# A nanobody against the side of a four-helix bundle

The surface covered by this binder is mostly helical, with loop residues around its edges. It belongs to a four-helix bundle protein from unclassified Planctomycetota, and it mixes nonpolar leucine, proline and phenylalanine side chains with charged ones. The binder is a 112-residue nanobody (VHH), which meets this surface with its framework and its three variable loops, CDR1, CDR2 and CDR3.

Target sequence: MSGTSYRDLEVWQSSMDLAVECYNLTKEIPQGENDALAGQLQRTAASIPATIAKGQAMQNPKEFFNHLSIANGSVAELETYLQIAERLDYIDSDHIKQLKQKAETIAASISRLQKPFADKIQQ

Starting nanobody: EVQLVESGGGLVQAGGSLRLSCVASGIGYNFFVAAWYRQPPGNERDWVATIPGGMTLYADSVKGRFTVSRDNAKNTLYLQMNSLEPEDTATYYCWDVDKDIWGQGTLVTVSS

Co-folded model of the target and the binder:
């Protein structure tokens, strides 16, 4: 490896961990009551690290910036589904709080990673 | 745990050159998304250059005069500054954007 892989990004590693935790969390959702919600949680959670990886792999700063924006949108979408699951009493509030904090940290990291590219654009 | 240390600043005459170094502590450290910023006296930090995955971006004010490079074997990021102008006077900082680690800065003063 040349040391330029998206695997070396801490935000990718953290978003991978979040995705796995979300997959495990969906096992707590009552089977058969809302399989669509569990599916949306899983797909959205997995899309965060996948979009970060795709953006980096294109080796284009503008594409990386754009994919980071899309990934941050997916973080907001994930938080929405976690909130729905909480309001339906499908998932314990303490688990939801922990995952929301991780999602917020990831969103902040994504925005930080965009900062130098945004500064170039503003010139 | 990881620390970034800038060095190579100093006083230089207009038209001169300086090479700044940013050394990261820790074995196996890789700069992946990193940047140089500078803070002129009494002003905000301004972006200078970025290394995003092997391609470098420069602020228009330094393009053609400054070159960023890295040596991951030495855990070091470099800023080569040529044709320096008094307007380049600033404290220069390196930032590992991914890990959110800033160095403490090195002062560059360019006299006319």

All structures and binding outcomes described here are computed, not measured. Residues are numbered sequentially along each chain, not by an antibody scheme. Each variant makes one substitution in the running best, which is initially the starting nanobody.

## CDR3 and the end of CDR1

The predicted consequence of changing binder Asp100 to Met is greatly weakened binding. In the starting design, this CDR3 aspartate lies against target Arg112 and forms a salt bridge with it. Methionine is longer and uncharged, and the variant cannot be placed reliably on the target. Loss of the charge pairing is a likely cause.

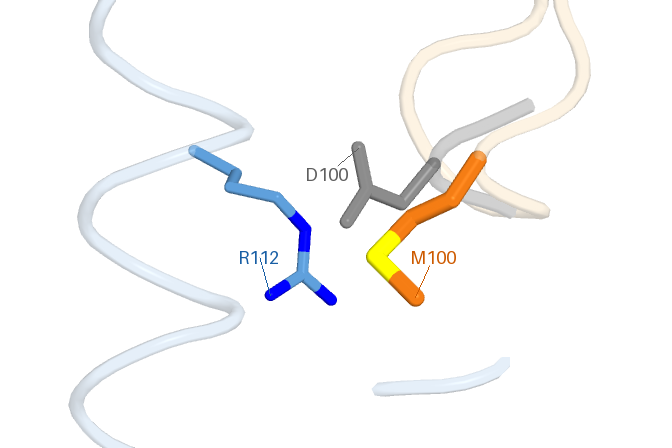
Binder Asp100 to Met beside target Arg112, with the old side chain in gray, the new one in orange and the target in blue. Here and below, any dashes link polar atoms that lie close in one sampled model; only those that persist from model to model count as bonds in the text.

Relative to the running best, binder Asp98 to Leu is predicted to strongly disfavor complex formation. The aspartate touches target Leu9 and hydrogen-bonds to the backbone of target Glu10, while its own backbone bonds to target Arg112. With leucine, no dependable binding geometry emerges. Leucine has a similar branched shape but no polar side-chain atoms, which suggests that the bond to Glu10 matters.

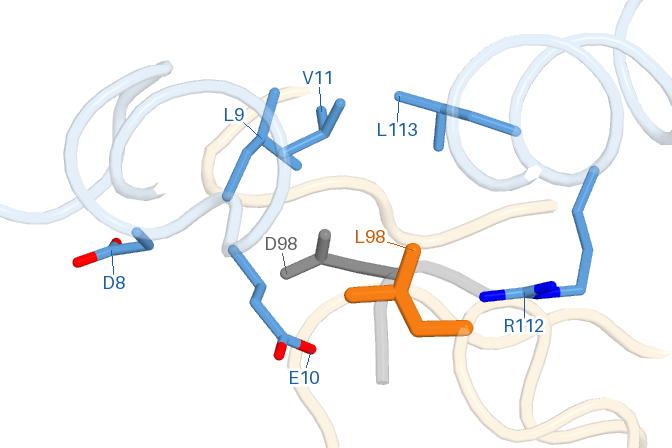
Binder Asp98 to Leu, with target residues Asp8 through Val11, Arg112 and Leu113.

The variant with binder Ala35 changed to Asn is expected to bind far less tightly than the running best. This alanine, at the end of CDR1, has no persistent contact with the target, yet replacing it leaves the arrangement of the complex uncertain. The contacts do not explain the result.

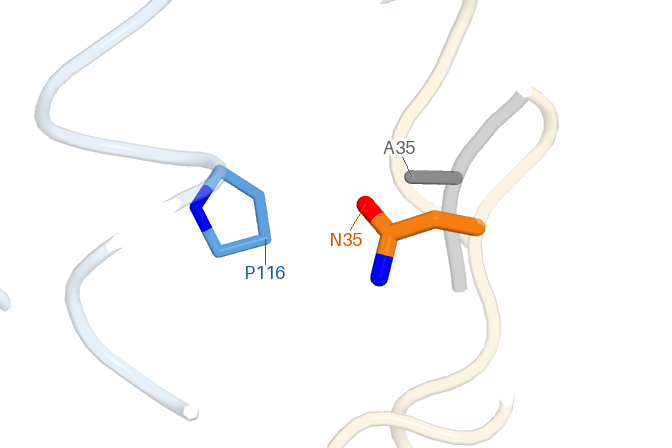
Binder Ala35 to Asn, shown with target Pro116.

Binder Ala35 to Gln renders the nanobody much less potent in predicted binding. Again, no steady alanine contact is at stake, and again the complex has no reliable model. Since both amides are larger and more polar than alanine, the position may lack room for them or be unable to satisfy their polar groups.

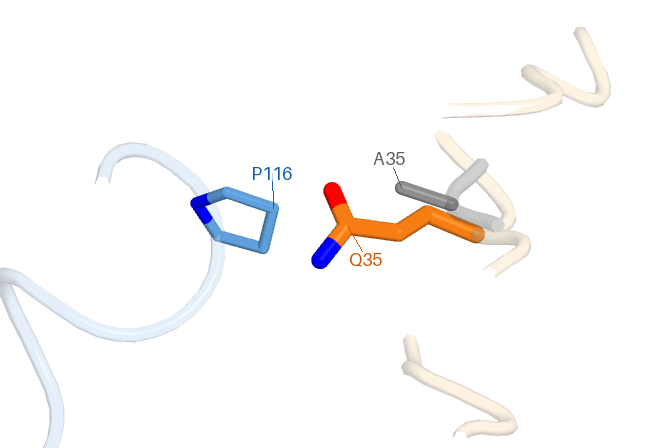
Binder Ala35 to Gln, shown with target Pro116.

Against the running best, binder Val97 to Asp is predicted to leave a far poorer binder. The valine nestles against target Arg112, Leu113 and Pro116, and its backbone hydrogen-bonds to Arg112. The aspartate variant finds no convincing fit. Even with an arginine nearby, burying a carboxylate against leucine and proline probably costs too much in lost interactions with water.

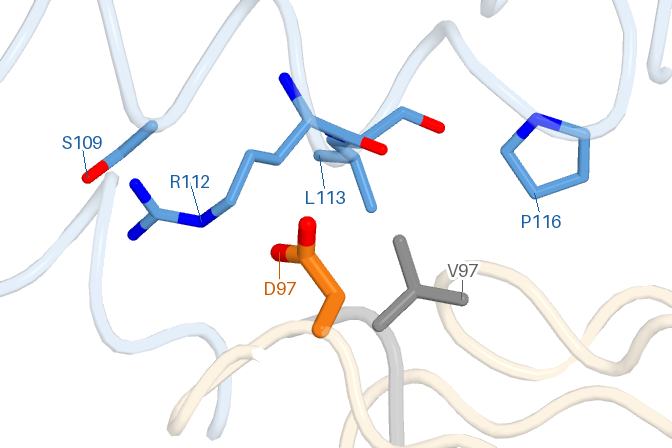
Binder Val97 to Asp among target Ser109, Arg112, Leu113 and Pro116.

Changing binder Trp95 to Phe results in sharply weakened binding in the prediction. The tryptophan rests against target Arg112 and Lys115, whose long side chains suit a broad aromatic face. With phenylalanine, the nanobody's placement becomes doubtful. Aromatic character alone seems insufficient, perhaps because a single ring cannot cover both residues.

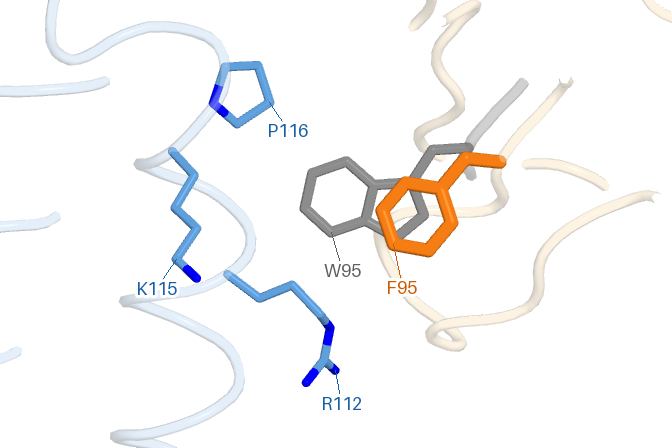
Binder Trp95 to Phe beside target Arg112, Lys115 and Pro116.

Relative to the running best, binder Val97 to Ile seems to leave predicted complex formation about the same. Isoleucine keeps the packing with target Arg112, Leu113 and Pro116 and the backbone bond to Arg112. Elsewhere, binder Trp47 reaches target Pro116, and binder Asp98 gains a bond to the backbone of target Val11 but sits near the like charge of target Glu10. The extra carbon appears tolerated without net benefit, so valine stays.

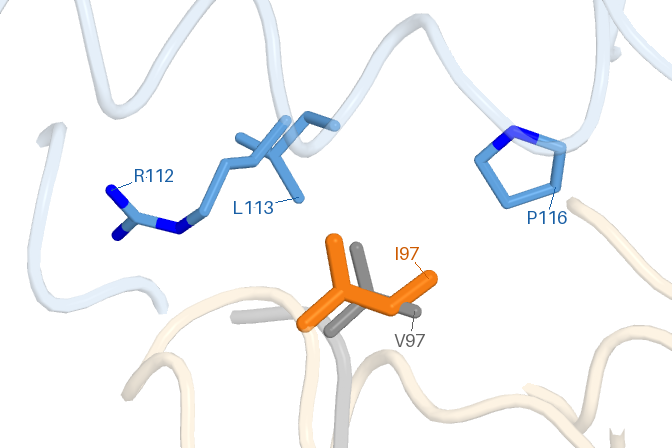
Binder Val97 to Ile among target Arg112, Leu113 and Pro116.

## CDR2 and the target's middle loop

The variant with binder Gly54 changed to Arg is predicted to bind more tightly than the running best. Glycine makes no lasting contact here, whereas arginine hydrogen-bonds to Gln59 in a loop of the target. Binder Trp47 also gains packing against target Pro116. A long side chain with hydrogen-bond donors at its tip plausibly spans a gap that glycine leaves open. Arg54 is carried forward.

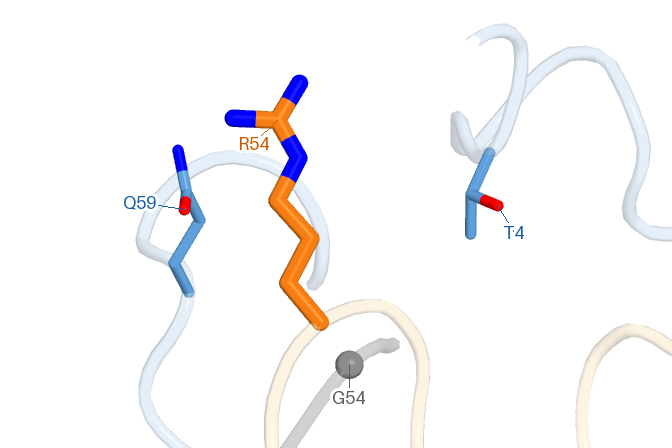
Binder Gly54 to Arg, with target Thr4 and Gln59.

## The target's N-terminal segment and C-terminal helix

Binder Asp98 to Asn renders the nanobody more potent in computed binding. Asparagine keeps the contact with target Leu9 and the bonds to target Glu10 and Arg112, and although it no longer packs against Glu10, it adds a hydrogen bond to the backbone of target Asp8. Binder Lys99 now forms a salt bridge with target Glu10, and binder Val33 touches target Phe117. The amide probably suits this acidic segment because it can donate a hydrogen bond and carries no negative charge. Asn98 joins Arg54 in the running best.

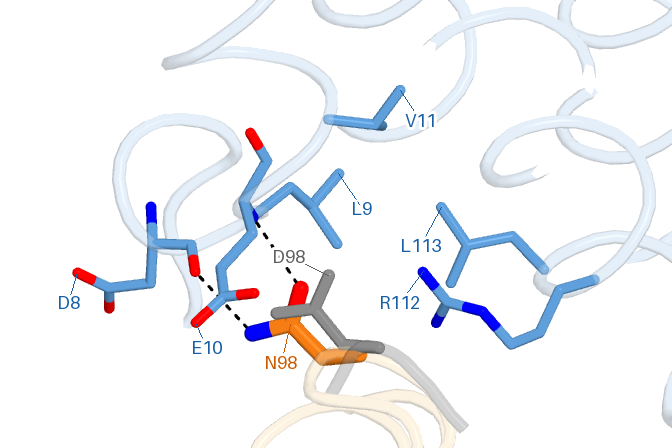
Binder Asp98 to Asn, with target residues Asp8 through Val11, Arg112 and Leu113.

Against the running best, binder Thr50 to Ile is predicted to give a much poorer binder. Both side chains touch target Pro116 from CDR2. Binder Trp95 gains contact with that proline, but binder Val33 loses target Phe117, and binder Lys99 stops packing against target Glu10. The bulkier residue may shift how the nanobody sits, though these changes do not clearly account for so large a loss.

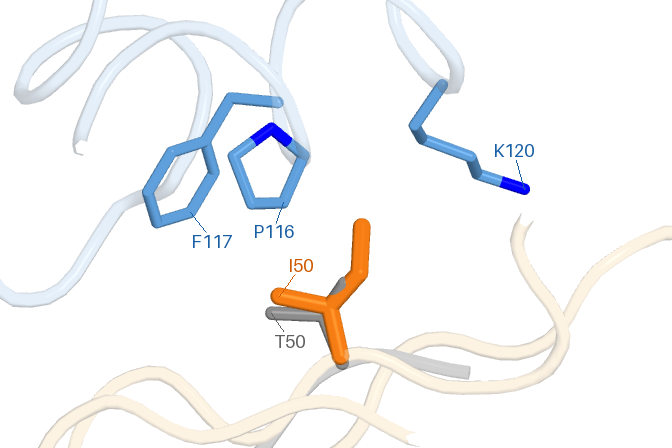
Binder Thr50 to Ile near target Pro116, Phe117 and Lys120.

The expected consequence of binder Pro52 to Thr is roughly preserved binding. Threonine lies against target Phe117, as proline does, while binder Leu57 loses its contact with target Lys120. This CDR2 position apparently does not require the proline ring. With no clear gain, the running best keeps Pro52.

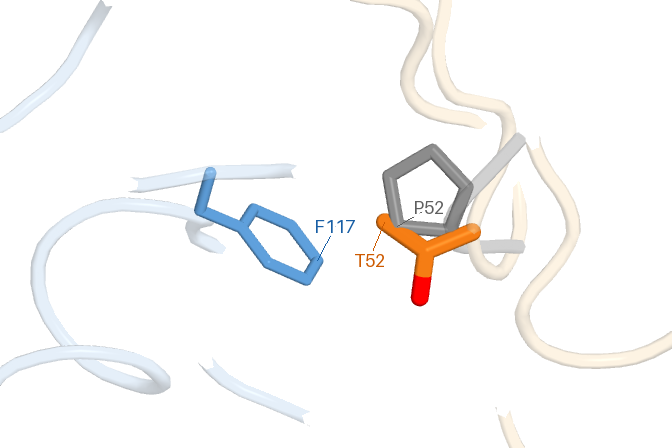
Binder Pro52 to Thr beside target Phe117.

Relative to the running best, binder Asn98 to Thr strongly disfavors complex formation in the model. The bond from its backbone to target Arg112 survives, but the links to target Asp8, Leu9 and Glu10 disappear. Binder Asp100 loses its salt bridge to target Arg112, and binder Val33 and Lys99 lose packing, although binder Tyr37 and Trp95 gain some. Threonine is polar but probably too short to reach the target backbone. Taken with the leucine variant, this suggests a need for both polarity and reach.

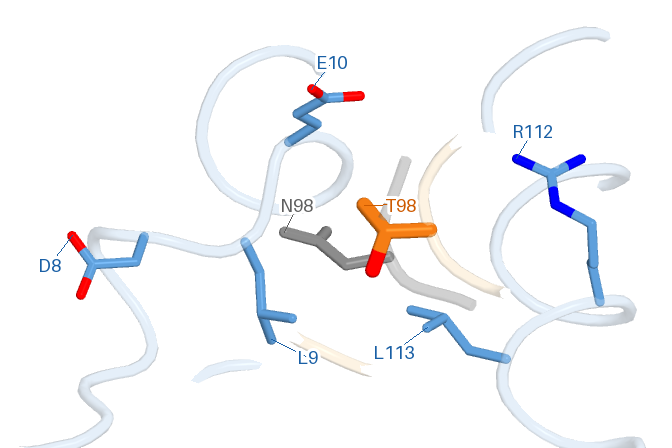
Binder Asn98 to Thr, with target Asp8, Leu9, Glu10, Arg112 and Leu113.

The variant with binder Leu57 changed to Trp is computed to bind less tightly than the running best. Either residue contacts target Pro61, Phe117 and Lys120, so the large ring finds no new partner. The only contact lost is the packing of binder Lys99 against target Glu10, which leaves the cause of the decline unclear.

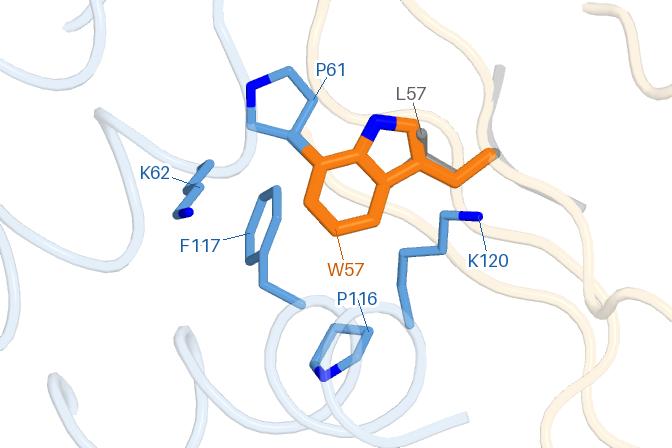
Binder Leu57 to Trp among target Pro61, Lys62, Pro116, Phe117 and Lys120.

Binder Val97 to Ala is predicted to render the nanobody less potent at binding the target. Alanine retains the backbone bond to target Arg112 but gives up the packing against target Arg112, Leu113 and Pro116. Binder Ala35 and Trp95 pick up contact with that proline, apparently without making up the difference. Alongside the aspartate and isoleucine variants, this points to a site that needs a nonpolar side chain about as large as valine or isoleucine.

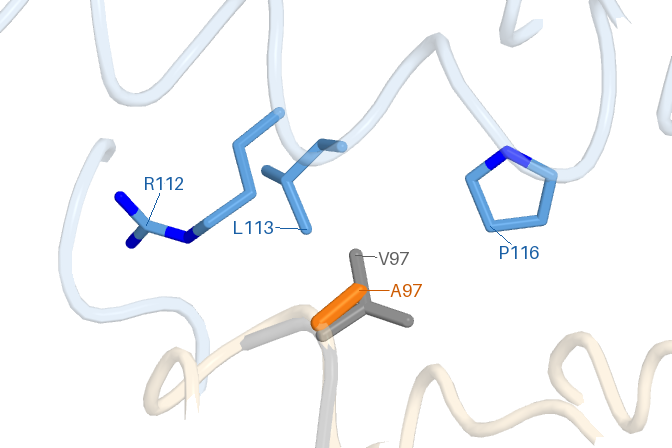
Binder Val97 to Ala among target Arg112, Leu113 and Pro116.

Against the running best, binder Val33 to Tyr is predicted to make a better binder. This CDR1 valine touches target Leu113 and Phe117. Tyrosine gives up Phe117 but stays against Leu113 and hydrogen-bonds to its backbone. Binder Tyr37 and Trp95 gain packing with target Asp119 and Pro116 respectively, while target Lys120 loses its hydrogen bond to binder Tyr58 and its salt bridge to binder Asp60. A ring for packing and a hydroxyl for bonding, helped by the new contacts elsewhere, seem to outweigh those losses. Tyr33 is carried forward.

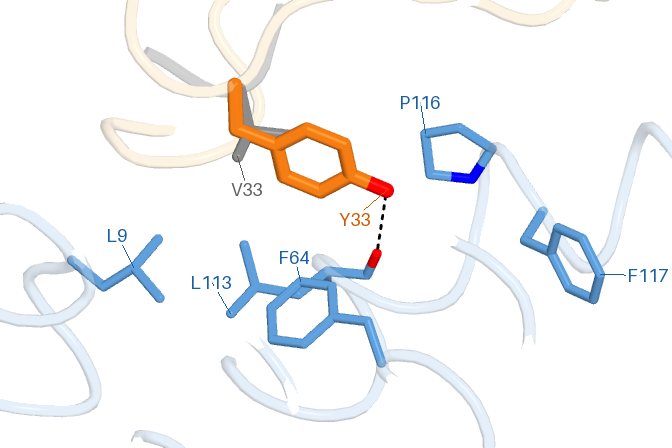
Binder Val33 to Tyr, with target Leu9, Phe64, Leu113, Pro116 and Phe117.

The modelled consequence of binder Asp100 to Lys is greatly weakened binding. In the running best, the aspartate still lies against target Arg112, though without a steady salt bridge. Lysine would bring a positive charge next to that arginine, and the variant yields no trustworthy complex. Since neutral methionine also fares badly, a short acidic residue appears to matter here even without a persistent ion pair.

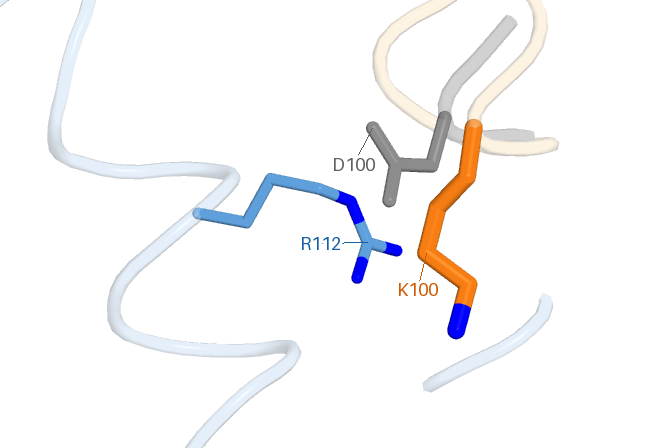
Binder Asp100 to Lys beside target Arg112.

## The target's C-terminal tip

Relative to the running best, binder Ala59 to Val is expected to disfavor complex formation. Alanine only grazes target Gln123, whereas valine packs against it. Binder Tyr33 and Pro52 gain contact with target Phe117, and binder Tyr58 recovers its backbone bond to target Lys120. However, binder Asp60 loses its backbone bond to target Gln123, and binder Lys99 its salt bridge with target Glu10. These polar interactions may be worth more than the added contacts, and alanine stays.

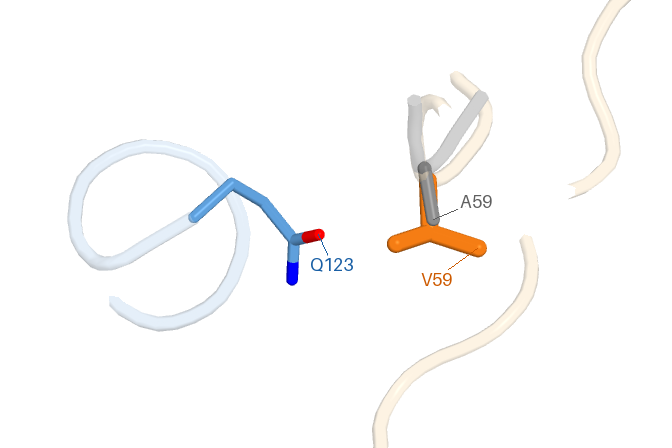
Binder Ala59 to Val beside target Gln123.

## The interface as a whole

The overall best design carries Gly54 to Arg, Asp98 to Asn and Val33 to Tyr. It is predicted to bind far better than the starting nanobody, and its interface is modelled with confidence.

Final nanobody: EVQLVESGGGLVQAGGSLRLSCVASGIGYNFFYAAWYRQPPGNERDWVATIPGRMTLYADSVKGRFTVSRDNAKNTLYLQMNSLEPEDTATYYCWDVNKDIWGQGTLVTVSS

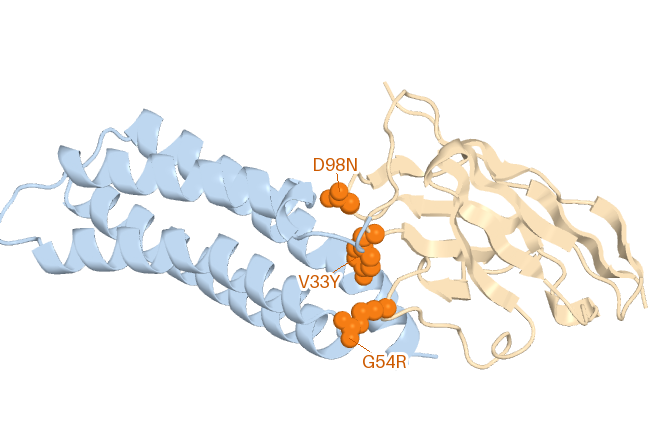
The final complex, with the target in pale blue, the binder in pale orange and the side chains that differ from the start as orange spheres.

The predictions favor a CDR3 fitted closely around target Arg112. That means a broad tryptophan ring at binder position 95, valine or isoleucine at 97 against target Leu113 and Pro116, and aspartate at 100. At binder position 98 they favor asparagine, which bonds to the backbone of target Asp8 and Glu10 while binder Lys99 pairs with the Glu10 side chain.

Around this center, they favor tyrosine at binder position 33, reaching the backbone of target Leu113, and arginine at 54, reaching target Gln59, although in the final model that contact is packing rather than a hydrogen bond. Binder Tyr37, Trp47, Met55, Leu57 and Asp60 cover much of the remaining surface, and position 52 accepts proline or threonine.

The predictions disfavor added bulk at binder positions 35, 50, 57 and 59, a smaller ring at 95, and an acidic or very small residue at 97. They also weigh against leucine or threonine at 98 and methionine or lysine at 100. The favored substitutions each add a hydrogen bond to the target when introduced, while leaving the packing of binder Trp95 and Val97 in place.